# Side-chain edits in a nanobody against a Blautia DUF2196 protein

The target is a DUF2196 domain-containing protein from Blautia.

Target sequence: MQNYQIRKKIHPKQSVAVLLKEDYENGNLTYGIVDEILTKTETHYRGIKVKIKPENETEEEKEIRKENPDYRLVGRVKAILPKQKVK

Starting nanobody, numbered sequentially along the chain: EVQLVESGGGVVQPGRSLRLSCAASGFLDEFSTLHWVRQAPGKGLEWIGNILYFGFTIYNPSLKSLVTISRDDSTNTLYLQMNSLRAEDTAIYYCARRSILSPDRGPFNDESWGKGTLVTVSS

The two are predicted to dock like this:
């Protein structure tokens, strides 16, 4: 069982790659920071479901966040990633 | 610069198996994903699956039972194993590299593509 399938391995503020529901047949992964862990069980075979703030927002997403600062994406974790850069 | 070269295509009979290779050269990091994509005659691109830097694989749900993706890190080579081939599996098969850091999250907007290898499933 992989780390992304175990709830206890996922923490707020982690960098993750998630698979969004609309991407199941195209394989796009979305890079972001975990905001909330949605999966209630200890494990899930598809990966732990989370809300993320995407790191590389599209122009459309930026406009949505202007009117809804709490806008987040929901997806299944597929990888826990090291931090890209020090801020 | 990443270069991708597919090989292993050819003519095969229905019901047989075939393994395709994709030799990757250049820099790959933990944010890089390698993908298999195919295009049947007269059809759009179909994503088959990918492999992440740490060896984890994700498959198109409609193809998951038919294919296996693996990678040999020592040779930096990606593989696609296809079993029980059917005529509808006739296509050009491409290897592609994508960075998950890219803001362009549309399908098939990969940064690097191979030239493809033709697989023809025919009697």
């Amino acid at each position: 069982m992989q780390n992304y399938q175990i709830r206890k391995k996922i923490h707020p503020k982690q960098s993750v790659a998630v698979l969004l529901k609309e991407d199941y047949e195209n394989g796009n992964l979305t890079y972001g920071i975990v905001d909330e862990i949605l999966t209630k069980t200890e494990t899930h075979y598809r990966g732990i479901k989370v809300k993320i703030k995407p790191e590389n927002e599209t122009e459309e997403e930026k406009e949505i966040r202007k009117e809804n600062p709490d806008y987040r994406l929901v997806g299944r974790v597929k990888a826990i990633l090291p931090k890209q850069k020090v801020k | 610069e990443v270069q991708l070269v597919e090989s292993g295509g050819g003519v095969v009979q229905p019901g047989r198996s075939l393994r395709l290779s994709c030799a990757a050269s250049g820099f790959l990091d933990e944010f890089s994903t390698l993908h298999w994509v195919r295009q049947a005659p007269g059809k759009g691109l179909e994503w088959i699956g990918n492999i992440l830097y740490f060896g984890f694989t994700i498959y198109n749900p409609s193809l998951k039972s038919l294919v296996t993706i693996s990678r040999d890190d020592s040779t930096n080579t990606l593989y696609l194993q296809m079993n029980s081939l059917r005529a509808e599996d006739t296509a050009i098969y491409y290897c592609a590299r994508r960075s998950i850091l890219s803001p362009d999250r549309g399908p098939f907007n990969d940064e690097s593509w191979g030239k493809g290898t033709l697989v023809t499933v025919s009697s």

Every structure and binding outcome here is a computational prediction, not an experimental measurement.

Round 1. According to the structural model, editing the binder's Phe31 to Thr and Arg98 to Asn greatly decreases binding. In CDR1, Phe31 rests against target Tyr31, Leu81 and Gln84, while Arg98 in CDR3 hydrogen-bonds to target Asn28. The variant cannot be placed reliably on the target, and neither edit can be blamed alone. The starting design remains the template, the best design so far, on which the next edit is made.

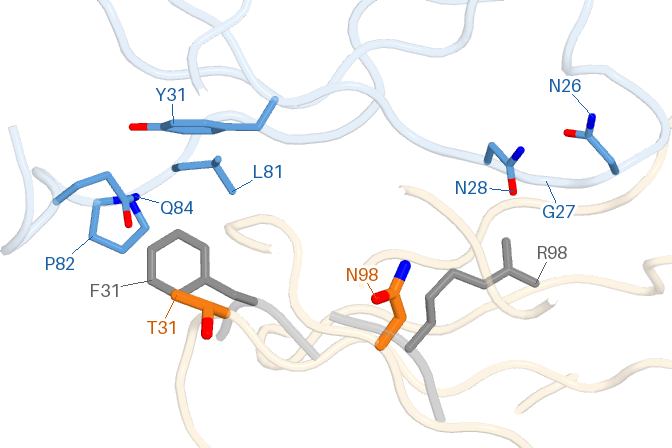
Phe31 to Thr and Arg98 to Asn, with old side chains in gray, new ones in orange, and target residues including Asn28, Tyr31 and Leu81 in blue. Each close-up shows one of several predicted models, with close polar atoms joined by dashes; the description keeps to bonds found in a majority of the models.

Round 2. When Phe31 to Leu is introduced, the predicted complex is weaker. There is no trustworthy model of the new contacts, but leucine is also hydrophobic, so the size or flat face of the ring may matter beside target Tyr31 and Leu81. Phe31 stays.

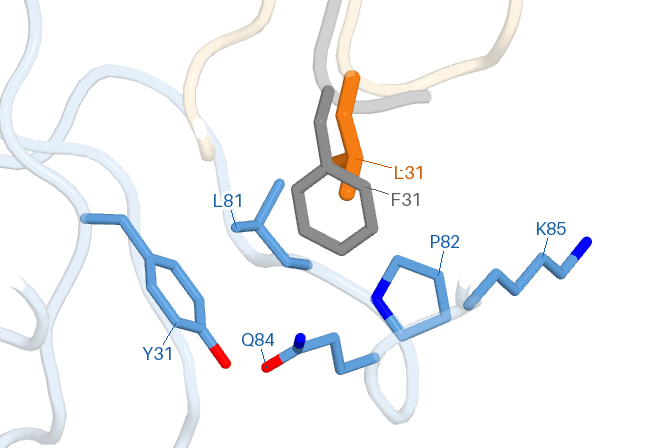
Phe31 to Leu, near target Tyr31, Leu81, Pro82 and Gln84.

Round 3. The Ile100 to Tyr variant is expected to be less able to bind the target. In CDR3, Ile100 sits against target Leu29 and Leu81. A larger ring with a polar tip may fit poorly between these leucines, though the variant's placement is too uncertain to tell. The edit is dropped.

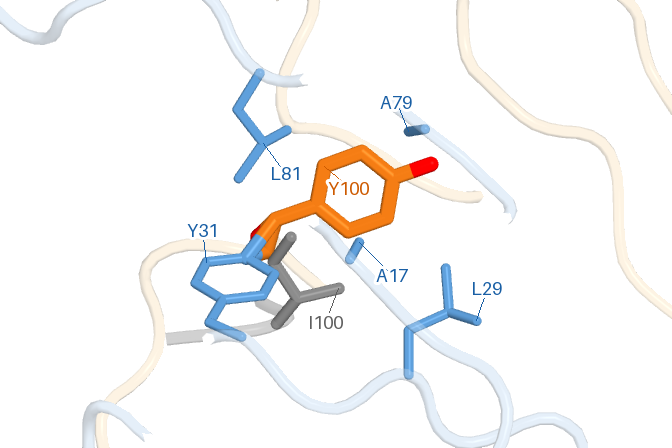
Ile100 to Tyr, near target Ala17, Leu29 and Leu81.

Round 4. In the model, Phe56 to Val greatly increases binding. Both side chains contact target Tyr4 from CDR2, and the new contacts appear elsewhere: binder Leu52 reaches target Lys78, and binder Ile100 reaches target Ala17. The compact valine may let the nanobody settle closer to the target's strands. This variant becomes the template.

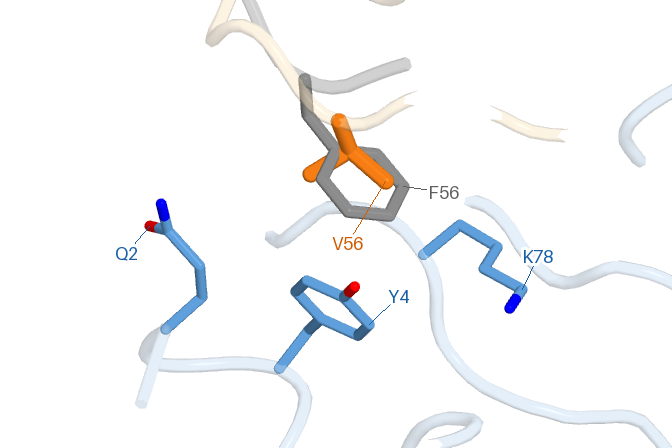
Phe56 to Val, near target Gln2, Tyr4 and Lys78.

Round 5. With Ile100 to Val, the predicted complex is about as tight as before. Isoleucine touches target Ala17, Leu29, Tyr31 and Leu81, whereas valine, one carbon smaller, keeps only Leu29. The contacts do not explain why this loss costs so little. The template keeps Ile100.

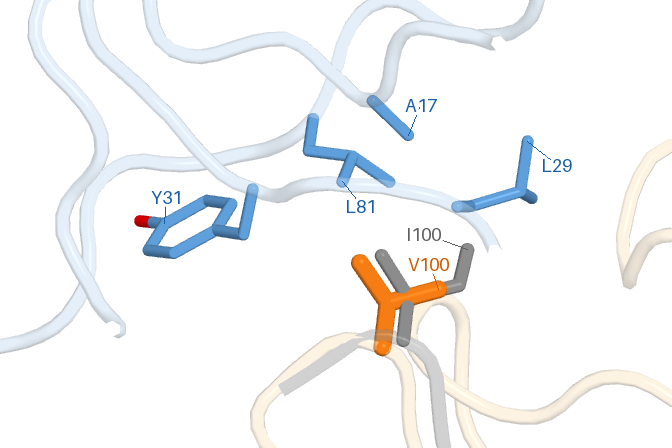
Ile100 to Val, near target Ala17, Leu29, Tyr31 and Leu81.

Round 6. Thr33 to Phe is predicted to leave the nanobody less able to bind. This CDR1 threonine only grazes target Leu29, while phenylalanine packs against it. Binder Ile100 and Arg105 also gain contacts with target Thr30 and Asn56, respectively. The added packing offers no clear reason for the decline, and Thr33 stays.

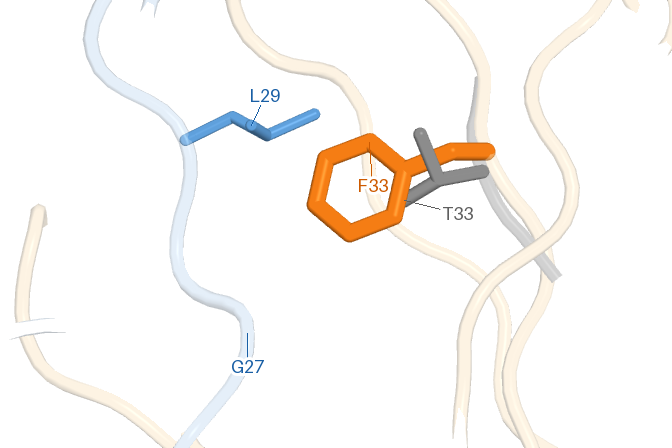
Thr33 to Phe, near target Gly27 and Leu29.

Round 7. According to the model, Ile58 to Leu leaves binding essentially unaffected. Both isomers lie against target Lys78 from CDR2, suggesting that this contact is indifferent to where the side chain branches. The template is unchanged.

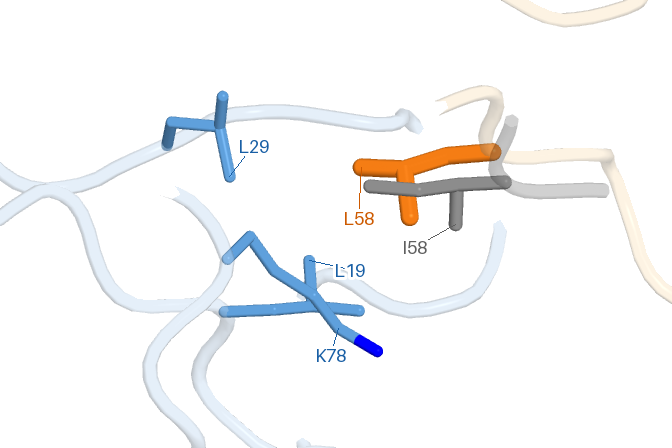
Ile58 to Leu, near target Leu19, Leu29 and Lys78.

Round 8. When Phe31 to Met and His35 to Thr are introduced in CDR1, the predicted complex is much weaker. Phe31 contacts target Tyr31, Leu81 and Pro82, while methionine contacts Leu81 and Gln84. Thr35 loses the histidine's faint touch on target Gly27. Binder Phe54 gains target Pro82, but binder Leu52 and Pro61 lose target Lys78 and Glu25, respectively. A cost for removing the Phe31 ring would agree with round 2, although either edit may contribute. Neither is kept.

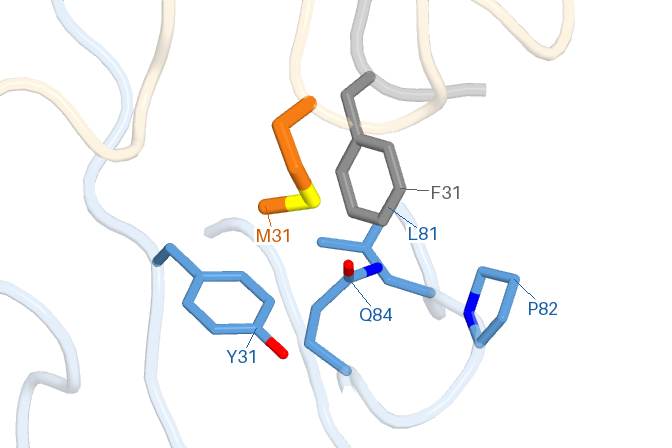
Phe31 to Met, near target Tyr31, Leu81, Pro82 and Gln84.

Round 9. The variant with Phe54 to Ser and Asp110 to Tyr is expected to be better able to bind. In CDR2, serine gives up a marginal contact with target Ile80. In CDR3, tyrosine brushes target Asn28, where aspartate has no lasting contact. Elsewhere, binder Trp47 gains a hydrogen bond to the backbone of target Asn26, and binder Arg98 packs against target Asn28 and bonds to the backbone of Leu29. The benefit may therefore be an indirect improvement in fit along this target loop. Both edits enter the template, their separate contributions unknown.

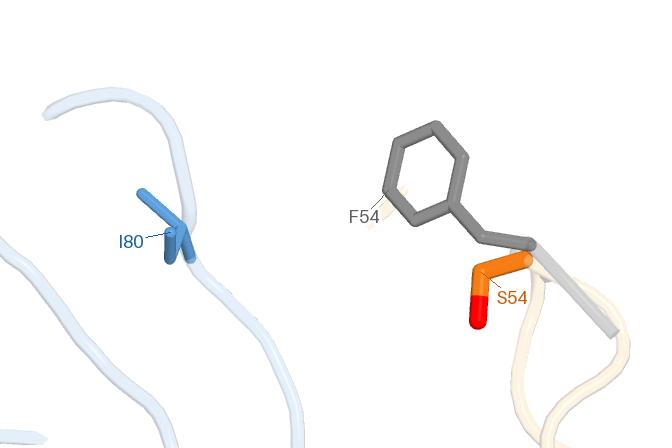
Phe54 to Ser, near target Ile80.

Round 10. With Leu101 to Val in CDR3, the modelled complex is about equally tight. Valine keeps the packing against target Tyr31 and Gln84 but loses the backbone hydrogen bond to target Asn56. Binder Arg105 gains a bond to the backbone of that same asparagine, which may compensate. Leu101 stays.

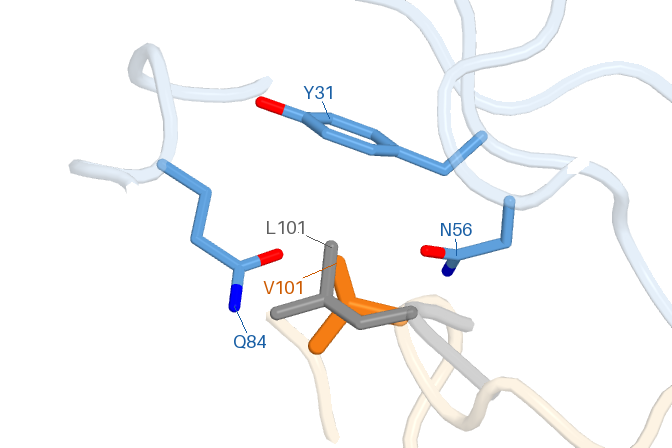
Leu101 to Val, near target Tyr31, Asn56 and Gln84.

Round 11. In the structural model, Ile58 to Tyr together with Ile100 to Phe sharply decreases binding. Tyr58 trades target Lys78 for Leu19, Tyr24 and Gly27, hydrogen-bonding to the Tyr24 backbone. Phe100 keeps target Ala17, Leu29 and Leu81, loses Tyr31 and adds a backbone bond to Asn56. Despite the new contacts, two rings in place of isoleucines may distort the fit, though their effects cannot be separated. Both are dropped.

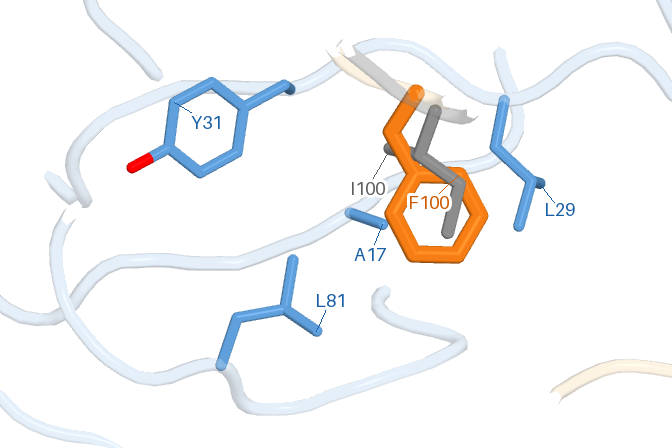
Ile100 to Phe, near target Ala17, Leu29, Tyr31 and Leu81.

Round 12. Leu52 to Asp with Leu101 to Phe is predicted to leave the nanobody far less able to bind. In CDR2, Leu52 lies against target Leu29 and Lys78, but aspartate hardly reaches the lysine. Phe101 holds target Tyr31 and Asn56 and loses Gln84, while binder Glu30 and Ile100 lose target Pro82 and Ala17, respectively. Putting a charge beside a leucine without forming a salt bridge is plausibly costly, though the new ring may share the blame. The template stands.

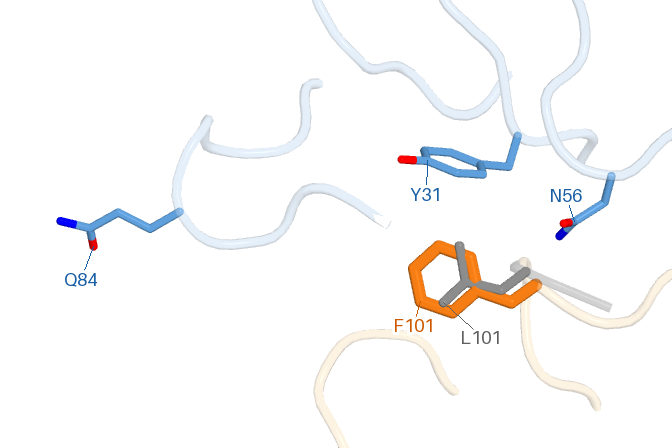
Leu101 to Phe, near target Tyr31, Asn56 and Gln84.

Round 13. According to the model, Pro103 to Val has little effect on binding. Either CDR3 residue touches target Asn56, and a backbone hydrogen bond to target Asn28 passes from binder Arg105 to Pro107. The loop appears not to need proline's rigidity at position 103, but the edit is not carried forward.

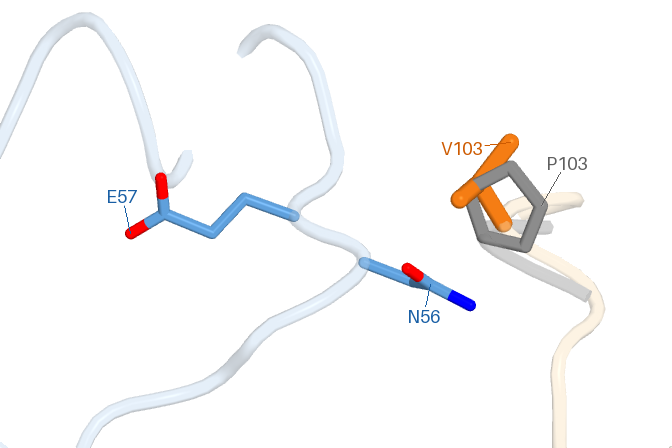
Pro103 to Val, near target Asn56 and Glu57.

Round 14. When Leu101 to Thr and Arg105 to His are introduced in CDR3, predicted affinity is much the same. Threonine preserves leucine's contacts with target Tyr31, Gln84 and Asn56. Histidine gives up arginine's bonds to target Asn28 and Thr30, and replaces the salt bridge to Glu61, on a target helix, with a hydrogen bond and packing. A polar partner for Glu61 may be enough, at least in this pairing. Neither edit is adopted.

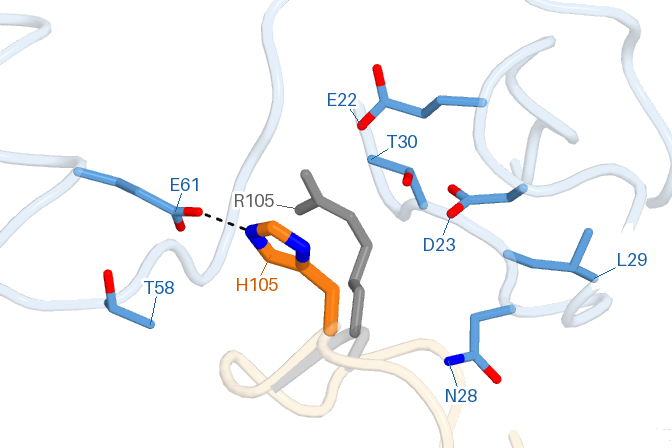
Arg105 to His, near target Asn28, Thr30 and Glu61.

Round 15. The Ile100 to Trp variant is expected to bind less well. Tryptophan retains target Ala17, Leu29 and Leu81 and swaps Tyr31 for Ala79. Meanwhile, binder Glu30 and Phe31 lose target Pro82, and binder Arg98 loses its bond to the target Leu29 backbone. The bulky ring may push its neighbors away, which would fit the results for tyrosine and phenylalanine and the tolerance of valine. Ile100 stays.

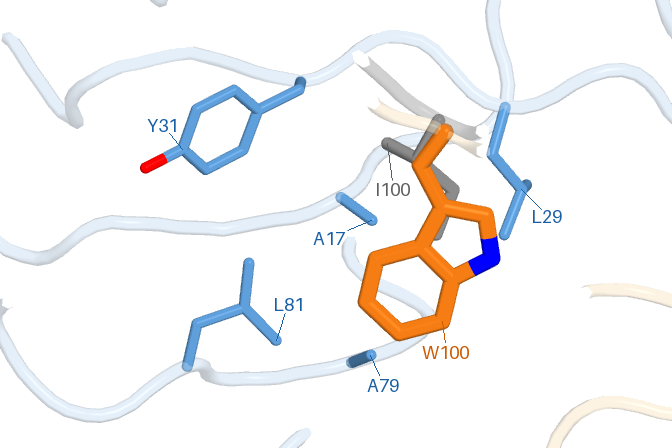
Ile100 to Trp, near target Ala17, Leu29, Tyr31, Ala79 and Leu81.

Round 16. In the model, Glu30 to His leaves binding about where it is. Both CDR1 side chains lean on target Pro82, a contact that seems not to depend on negative charge. The template keeps Glu30.

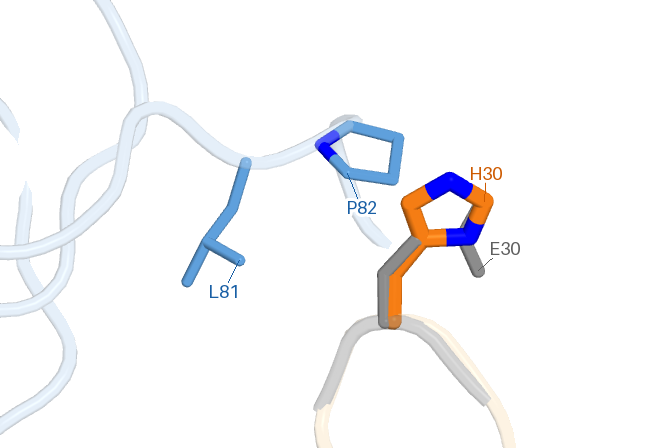
Glu30 to His, near target Leu81 and Pro82.

Round 17. With Phe31 to Gly and Leu52 to Phe, the computed complex is far weaker. Glycine has no side chain to cover target Leu81 and Pro82. Phe52 adds target Ala17 and Ala79 to Leu29 and Lys78. Binder Asn60 and Pro61 gain contacts around target Tyr24 and Glu25, but binder Trp47 and Asn50 lose their bonds to the backbone of target Asn26 and Gly27. Both the gap at binder position 31 and crowding at 52 could contribute. The pair is dropped.

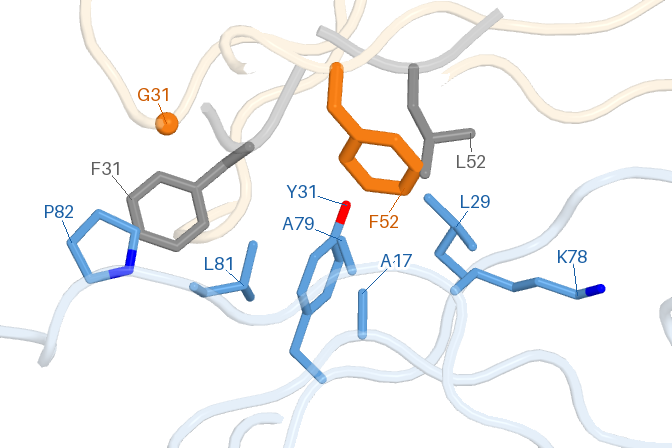
Leu52 to Phe and Phe31 to Gly, near target Leu29, Lys78, Leu81 and Pro82.

Round 18. Arg98 to Asn alone is predicted to leave the nanobody about as able to bind. Asparagine loses the contacts with target Asn28 and Leu29, and binder Trp47 loses its bond to target Asn26. These are the contacts gained in round 9, so they may not explain that improvement. The result also points to Phe31 to Thr as the likelier problem in round 1, although the template differs. Arg98 stays.

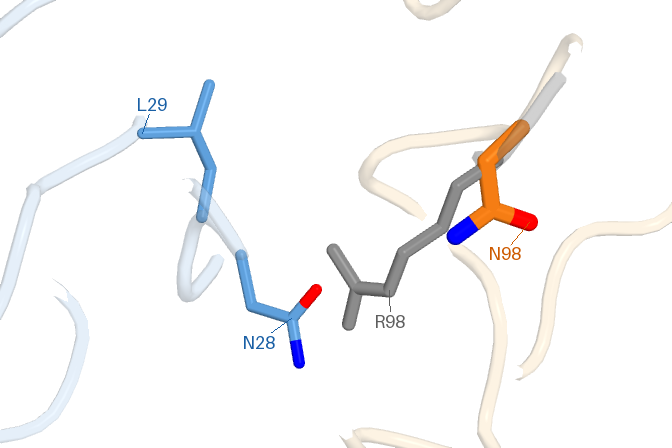
Arg98 to Asn, near target Asn28 and Leu29.

Round 19. According to the structural model, Tyr59 to Ile leaves binding largely unaffected. This CDR2 tyrosine only skims target Tyr24 and isoleucine makes no consistent contact, so there is probably little to lose. The template is unchanged.

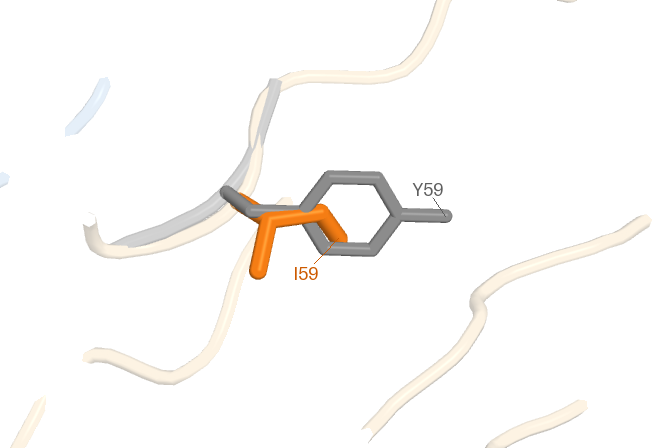
Tyr59 to Ile, with no target residue close enough to be drawn.

The best design is the round 9 template, which carries Phe54 to Ser, Phe56 to Val and Asp110 to Tyr. It is predicted to bind far better than the start, and its interface is modelled with confidence.

Final sequence: EVQLVESGGGVVQPGRSLRLSCAASGFLDEFSTLHWVRQAPGKGLEWIGNILYSGVTIYNPSLKSLVTISRDDSTNTLYLQMNSLRAEDTAIYYCARRSILSPDRGPFNYESWGKGTLVTVSS

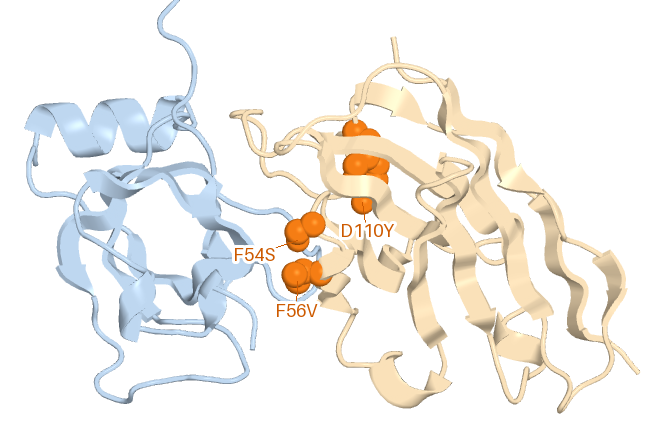
The final complex, with the target in pale blue, the binder in pale orange and side chains that differ from the start as orange spheres.

The predictions favor a binder that covers the target's hydrophobic surface with side chains of matching size. That means phenylalanine at binder position 31 against target Leu81 and Pro82, and isoleucine or valine at 100 against target Leu29. In CDR2, they favor compact valine at 56 beside target Tyr4, with aliphatic residues at 52 and 58 along target Lys78. Binder Ser54 and Tyr110 are favored as a pair, despite little direct contact.

Around this core, binder Trp47, Asn50, Arg98, Arg105 and Gly106 hydrogen-bond to the target stretch from Asn26 to Thr30, though not every bond appears necessary. Binder positions 30, 59, 98 and 103 accept the single edits tried, and 101 accepts valine, or threonine alongside His105. The predictions argue against removing the ring at 31 and against placing aromatic bulk at 33, 56 or 100. Aspartate or phenylalanine at 52, tyrosine at 58, threonine at 35 and phenylalanine at 101 also call for caution, although the evidence against them comes only from paired edits.